The target was a phage tail assembly chaperone from Paracoccaceae, or possibly one domain of it. Its binding site was a mostly helical surface with an adjoining loop.

Target sequence: MLKLNLTHAPRWLDLGRGLRLQVLPPVSTLAAQVWREMAEAGAFDETPAVDPGVAEAKAWARRVVIGWEGVGDADGNPIDAPSPETIDALIDVPWVYLAFRAGFLAPLHALEQEKNASAPSPSGNSAAAPTTAAPAANPATTARGS

Starting minibinder, 73 residues: SSLSELSPEEREEAKRIIRKGFRAIYRYYRRQGFISPDMTFEEFLEQQRNFYGEPDLNSPETQAFIEGFRHIR

Computed backbone of the complex, before any changes:
């Protein structure tokens, strides 16, 4: 079953240490833009020109981060709105990168796997559930979303 | 002319580049642990198609993807 993202409202992602990001939900056109940007930055080269994980995080953050709290300049003055430059600088902070990867990227890629785990593999082999006893001929139960 | 008017040769070349691009993404996802180490490339492609839909060869977004991945091994 194709799962459409019908929710467009931004949400707050708490990264810890007083840092919170306001993020848009990911959609298919954003994913293609992210992959293209990663390719153009050399992230997929045989010897990557940039760290692919950092490149993905920056590309997604530039597209989905529309607000934040807990970000300031070198003098401690709040930076009111994200920009590509300040987003890049933010992701270059290692703990922020790891928190964004765990809080945004990992759940996104887990959703991408949900269809494969719930594919019409009637053995009940969903990796997300120990329901292997029942054949997975239960399409009506997929209305729950992730 | 619009992207919908690609010749058969151009459409086959676009498909080859898209497939090569997804192979690079697949290898990256495997290295990052985003997918099961047992997932084959064909299973990955099916997953991406199911989640994101079929690529629209006529869209500017698909053309930009093709250009970005043209040089990837």
């Amino acid at each position: 079953m194709l799962k459409l993202n019908l929710t467009h409202a931004p949400r707050w992602l708490d990264l810890g240490r007083g840092l919170r990001l306001q993020v848009l939900p990911p959609v298919s056109t954003l994913a293609a833009q992210v992959w293209r940007e990663m390719a153009e930055a050399g992230a997929f080269d045989e010897t990557p020109a940039v760290d692919p994980g950092v490149a993905e995080a920056k590309a997604w953050a530039r597209r989905v981060v529309i607000g934040w709290e807990g970000v300031g300049d070198a003098d401690g003055n709040p930076i009111d709105a994200p920009s590509p430059e300040t987003i890049d600088a933010l992701i270059d902070v290692p703990w922020v990168y790891l928190a964004f990867r765990a809080g945004f990227l990992a759940p996104l890629h887990a959703l991408e796997q949900e269809k494969n785990a719930s594919a019409p593999s009637p053995s009940g082999n969903s990796a997300a559930a120990p329901t292997t006893a029942a054949p997975a001929a239960n399409p009506a139960t997929t209305a729950r979303g992730s | 002319s619009s992207l919908s008017e690609l010749s058969p040769e151009e459409r086959e070349e676009a498909k080859r580049i898209i497939r090569k691009g997804f192979r690079a993404i697949y290898r990256y996802y495997r290295r990052q642990g985003f997918i099961s180490p047992d997932m084959t490339f064909e299973e990955f492609l099916e997953q991406q198609r199911n989640f994101y839909g079929e690529p629209d060869l006529n869209s500017p977004e698909t053309q930009a993807f093709i250009e970005g991945f043209r040089h990837i091994r």

The site combined the target's nonpolar Trp35, Met38, Ala39 and Phe44 with polar residues including Arg36, Glu46, Glu56, His109, Glu112 and Gln113. Binding was judged from predicted interfaces, so structures and outcomes alike were computed, not measured. Each mutant carried substitutions in the running best binder, initially the starting design, and replaced it only if it ranked higher.

With Y52N, predicted binding suffered greatly. Tyr52, in the binder's second helix, had packed against the target's Trp35, whereas Asn52 found no lasting contact and the binder shifted. A short, polar amide probably could not stand in for an aromatic ring beside the tryptophan.

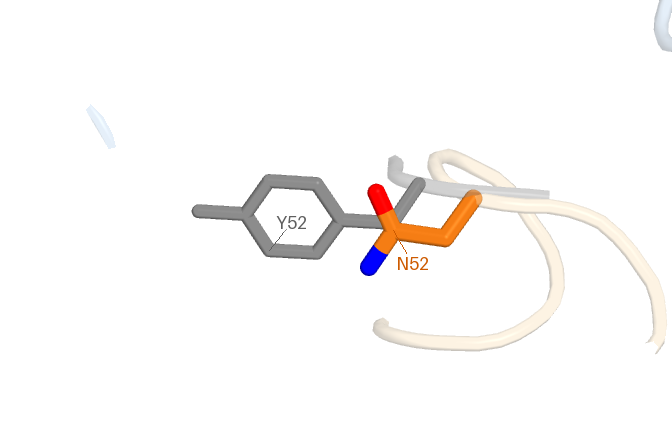
Y52N, with the old binder laid onto the new pose and no target residue near enough to draw; close-ups show the old side chain in gray, the new one in orange and target residues in blue. Each close-up shows one of several predicted models, with close polar atoms joined by dashes; the text goes by what most predictions agree on, which may be fewer bonds.

The R73H substitution was computed to be about neutral for binding. Arg73, at the binder's C-terminus, had formed a salt bridge with the target's Glu46. In the altered pose histidine had no consistent partner, which suggested that the charge pair contributed little.

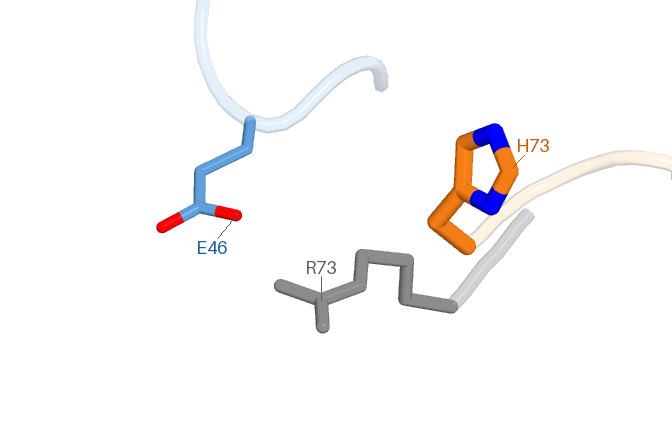
R73H, shown with the target's Glu46.

The Y28F/F34P mutant was predicted to engage the target far less strongly than the running best. In the binder's first helix, Phe28 still lay against the target's Met38, Phe44, Pro52 and Glu56, but lost the tyrosine's contact with Gly53 and hydrogen bond to Glu56. In the following loop, Pro34 kept contact with the target's His109 but lost a backbone hydrogen bond to Gln113. As the pose moved, the binder's Gln32 also stopped hydrogen bonding to the target's Arg101. These polar losses plausibly mattered, although neither substitution could be singled out.

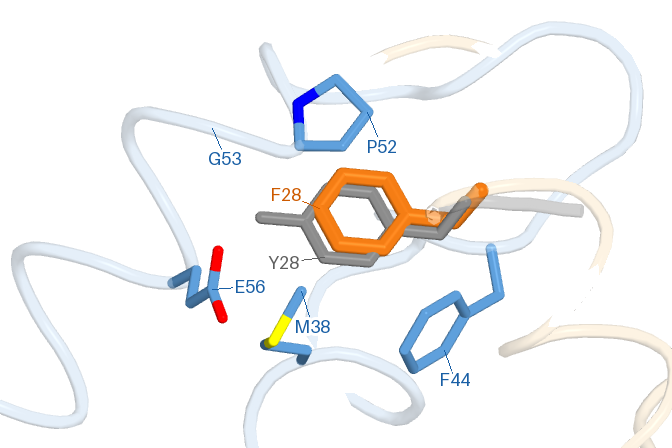
Y28F among the target's Met38, Phe44, Pro52, Gly53 and Glu56, with the old binder laid onto the new pose.

After F34N, the modelled binder held the target much more loosely than the running best did. Like the loop phenylalanine it replaced, Asn34 contacted the target's His109 and made a backbone hydrogen bond to Gln113. The pose shifted, and the binder's Gln32 lost its backbone hydrogen bond with the target's Arg101. The contacts did not fully explain so large a decline; the ring may have covered the histidine better.

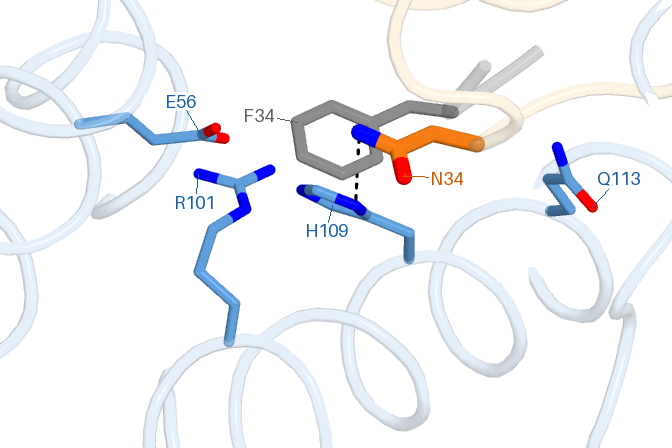
F34N, shown with the target's Glu56, Arg101, His109 and Gln113.

Predicted binding was essentially unaffected by R73N. The binder's terminal asparagine only grazed the target's Glu46 and, being uncharged, could not preserve the salt bridge. Together with R73H, this implied that the bridge was dispensable, as charge pairs exposed to water often are.

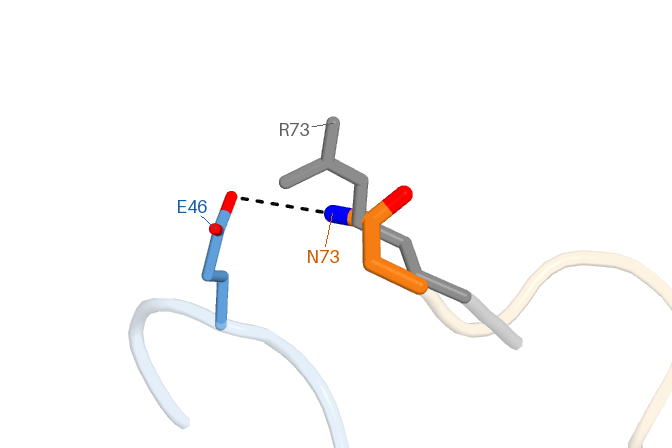
R73N, shown with the target's Glu46.

The combination of Y28K and S36A was computed to be strongly destabilizing for binding. No reliable placement of the binder emerged, so new contacts could not be assigned. The binder's Tyr28 had nestled among the target's Met38, Phe44, Pro52, Gly53 and Glu56, while its loop residue Ser36 had merely brushed the target's Gln113. Lysine could in principle pair with the glutamate but would probably fill the ring's space poorly, although its effect was not separated from that of S36A.

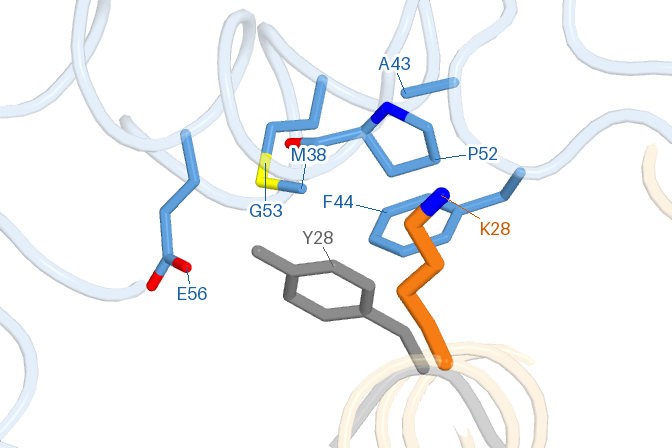
Y28K laid onto the earlier design's pose, with the target's Met38, Ala43, Phe44, Pro52, Gly53 and Glu56.

The N50Q mutant was expected to engage the target about as strongly as the running best. The pose changed, but neither amide at this position in the binder's second helix made sustained contact, so the extra methylene apparently had nothing to add.

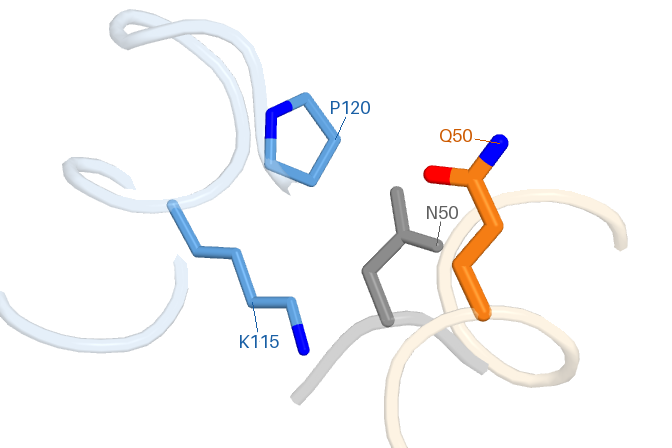
N50Q, shown with the target's Lys115 and Pro120.

After I25Y, the predicted hold on the target was far looser than that of the running best. Ile25, in the binder's first helix, had rested against the target's Trp35 and Phe44, and the mutant could not be positioned with confidence. A longer, rigid side chain with a polar tip may not have fitted this hydrophobic space.

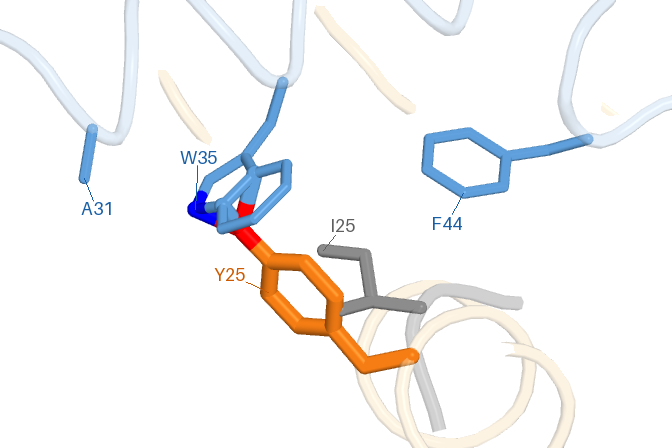
I25Y, shown with the target's Ala31, Trp35 and Phe44.

With F51H and I72A together, predicted binding suffered. Phe51, in the binder's second helix, had leaned on the target's Glu112, whereas His51 only skimmed Lys115 and Asn116. Near the binder's C-terminus, Ala72 still reached the target's Phe44, though with a smaller side chain. In the shifted pose the binder's Arg73 met the target's Asp45, and the binder's Gln32 lost its backbone hydrogen bond. Reduced nonpolar packing at either substituted position could have caused the decline.

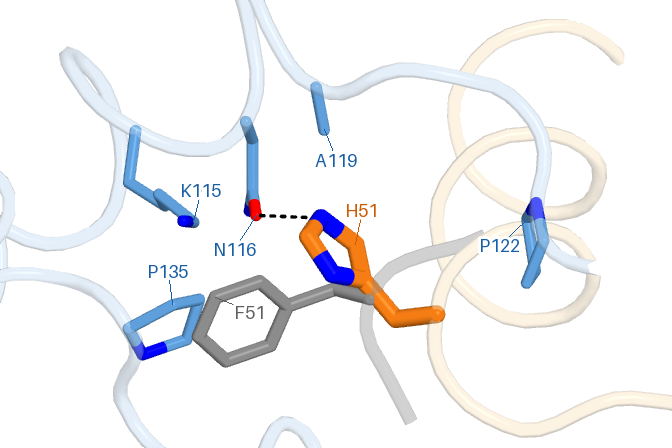
F51H with the target's Lys115, Asn116, Ala119, Pro122 and Pro135, the old binder being laid onto the new pose.

The F69L substitution was strongly destabilizing for modelled binding. Phe69, in the binder's third helix, had spanned the target's Trp35, Ala39 and Phe44, but leucine scarcely reached Ala39. The binder resettled, bringing its Phe65 against the target's Ala32 and its Ile72 against Ala39, without making up the loss. The position seemed to need the ring's reach and flat face as well as its hydrophobicity.

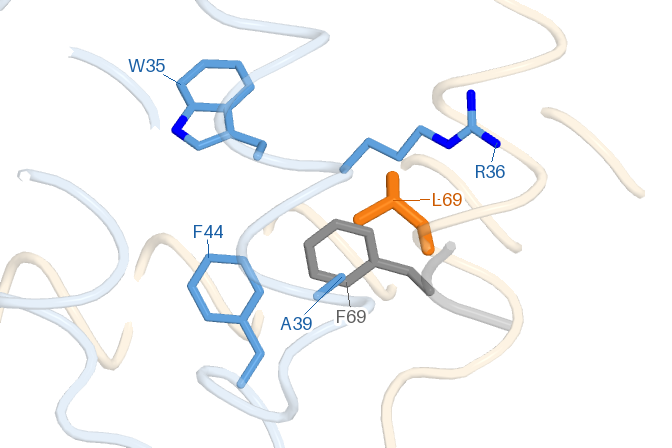
F69L, shown with the target's Trp35, Arg36, Ala39 and Phe44.

The S2E/R16E mutant was predicted to engage the target more strongly than the running best, and both substitutions were carried forward. Neither position 2, in the binder's N-terminal loop, nor position 16, in its first helix, made stable target contact before or after. The pose adjusted, however, and the binder's His71 gained a hydrogen bond to the target's Asp45. The benefit appeared indirect, perhaps arising from the added negative charge, and could not be assigned to either substitution.

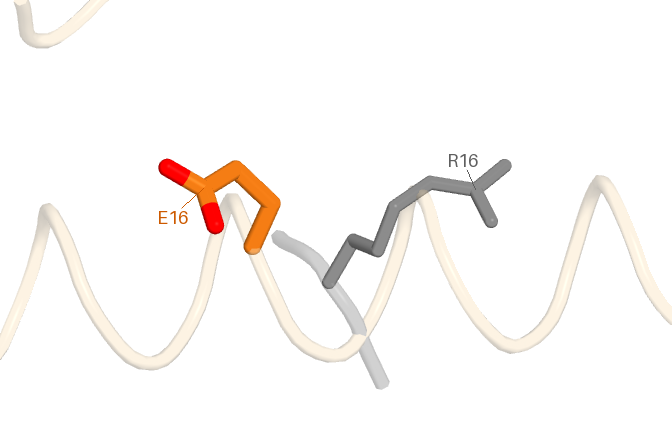
R16E, with no target residue near enough to draw.

After Y28N and F69L, the binder was expected to hold the target far more loosely than the new running best did. No dependable pose was obtained. Both replaced rings had contacted the target's Phe44, and the tyrosine had also hydrogen bonded to Glu56. Because F69L had already been very damaging alone, the separate cost of Y28N remained unknown.

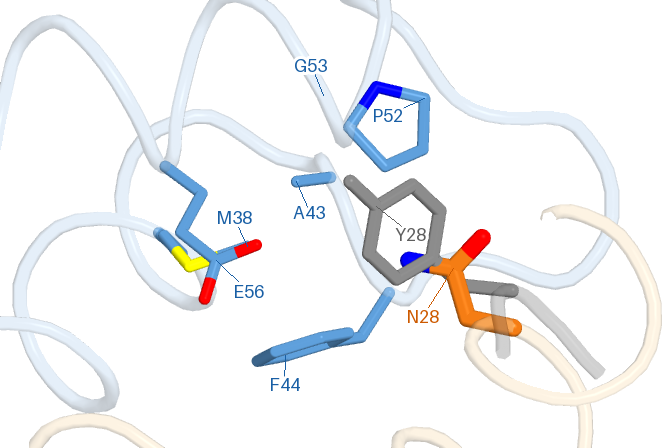
Y28N, shown with the target's Met38, Ala43, Phe44, Pro52, Gly53 and Glu56.

Predicted binding declined with T62A. Neither threonine nor alanine at this position in the binder's third helix touched the target consistently, but the pose moved and the hydrogen bond from the binder's His71 to the target's Asp45 disappeared. Local contacts offered no explanation; the threonine may have helped to position the helix.

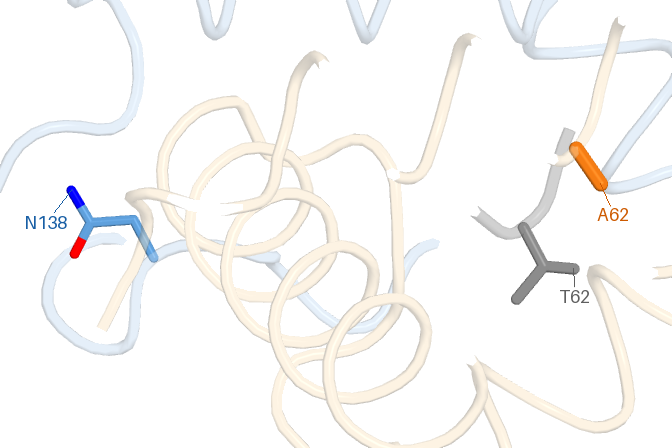
T62A, shown with the target's Asn138.

The pairing of Q48P and I72F was computed to destabilize binding. Gln48, in the binder's second helix, had lightly touched the target's Trp35 and Asn116, while Pro48 had no regular partner. The binder's Phe72 preserved the isoleucine's contact with the target's Phe44. In the rearranged interface, the binder's Arg49, Glu61 and Glu67 met the target's Glu112, Thr29 and Arg36, respectively, while its Ala64 left Arg36 and its His71 lost the bond to Asp45. Proline lacks a backbone amide hydrogen and may have distorted the helix, though I72F could also have contributed.

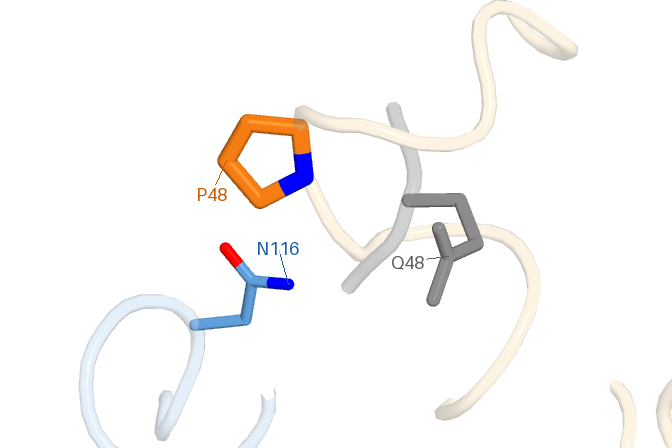
Q48P and the target's Asn116, with the old binder laid onto the new pose.

The G68A mutant engaged the target more strongly than the running best in the prediction, and took its place. Gly68, in the binder's third helix, had made only glancing contact with the target's Arg36, Ala39 and Glu40, whereas alanine packed against Arg36. The accompanying shift brought the binder's Tyr52 against the target's Asn138. The added methyl group probably filled a small gap, and may also have steadied the helix.

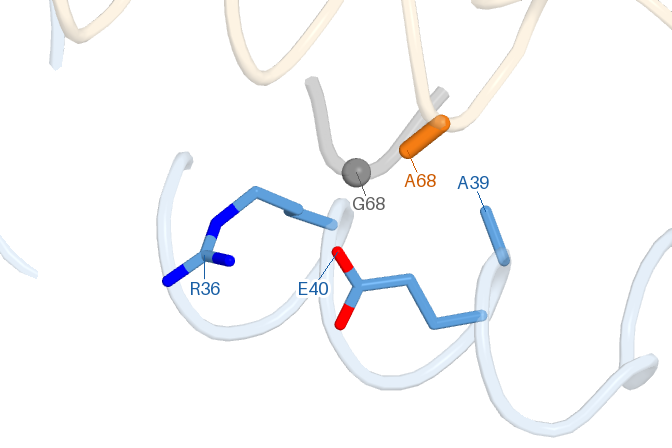
G68A, shown with the target's Arg36, Ala39 and Glu40.

After I35T and E54D, the modelled binder held on about as tightly as the running best, and neither loop substitution was retained. The binder's Ile35 had packed against the target's Gln113, which the smaller threonine hardly reached. Its Glu54 had faint contacts with the target's Thr141 and Gly145 that aspartate did not maintain. These interactions appeared to matter little.

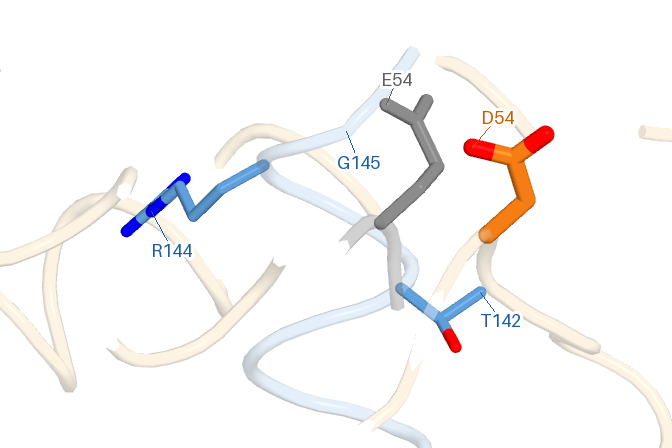
E54D, shown with the target's Thr142, Arg144 and Gly145.

With F51K and Y52F, predicted binding improved, and both second-helix substitutions were kept. In the running best, the binder's Phe51 had only skirted the target's Ser28 and Asn138, and its Tyr52 had lain against the target's Asn138 and Thr141. In the new pose, Lys51 formed a salt bridge with the target's Glu112, and Phe52 settled against the target's Ala32 and Trp35. A complementary charge and a ring better suited to a nonpolar patch were both plausible causes, but were not tested separately.

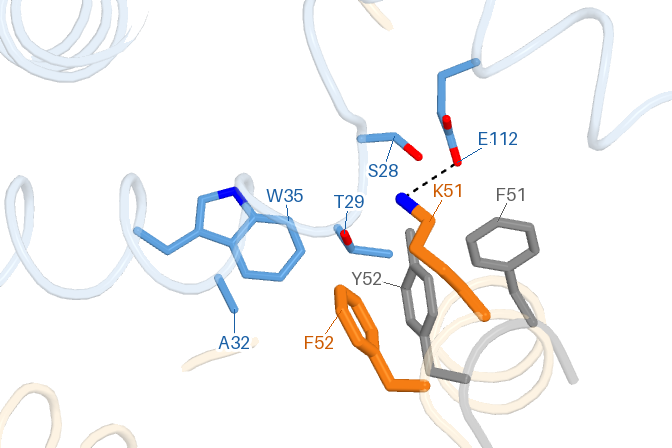
Y52F and F51K with the target's Ser28, Thr29, Ala32, Trp35 and Glu112, the old binder being laid onto the new pose.

This mutant, carrying S2E, R16E, F51K, Y52F and G68A, was the best design overall. Its predicted binding was far better than that of the starting design, and its interface was modelled with confidence.

Final sequence: SELSELSPEEREEAKEIIRKGFRAIYRYYRRQGFISPDMTFEEFLEQQRNKFGEPDLNSPETQAFIEAFRHIR

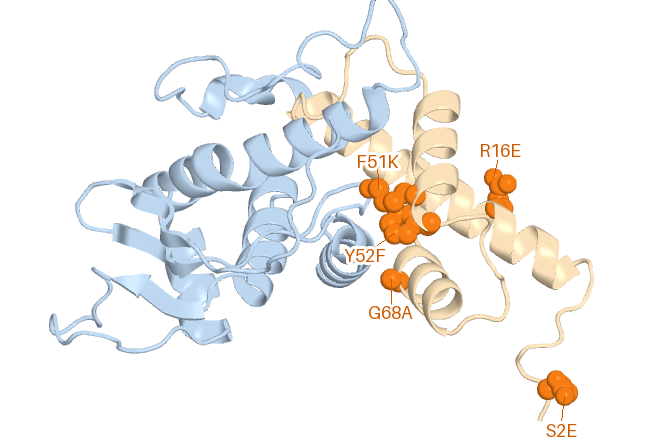
The final complex, with the target in pale blue, the binder in pale orange and side chains that differ from the start as orange spheres.

Overall, the predictions favored a binder that covered the target's Trp35 and Phe44 with closely fitting nonpolar side chains, supplied here by Phe22, Ala24, Ile25, Tyr28, Tyr29, Phe52, Phe69 and Ile72. Single substitutions supported isoleucine over tyrosine at binder position 25, phenylalanine over leucine at 69, and an aromatic ring over asparagine at both 52 and 34, the latter facing the target's His109. Tyrosine at 28 combined packing with a hydrogen bond to the target's Glu56, and every mutant replacing it fared far worse, although each carried a second substitution.

Around this core, the predictions favored alanine at binder position 68 against the target's Arg36, lysine at 51 opposite the target's Glu112 in combination with phenylalanine at 52, and the pair of glutamates at 2 and 16. Positions 50 and 73 tolerated the polar replacements tried. The changes to avoid were shrinking the interface aromatics, putting a bulky ring at 25 and, less certainly, placing proline in the second helix. Even a residue without direct contact, such as the binder's Thr62, could not be assumed free to change.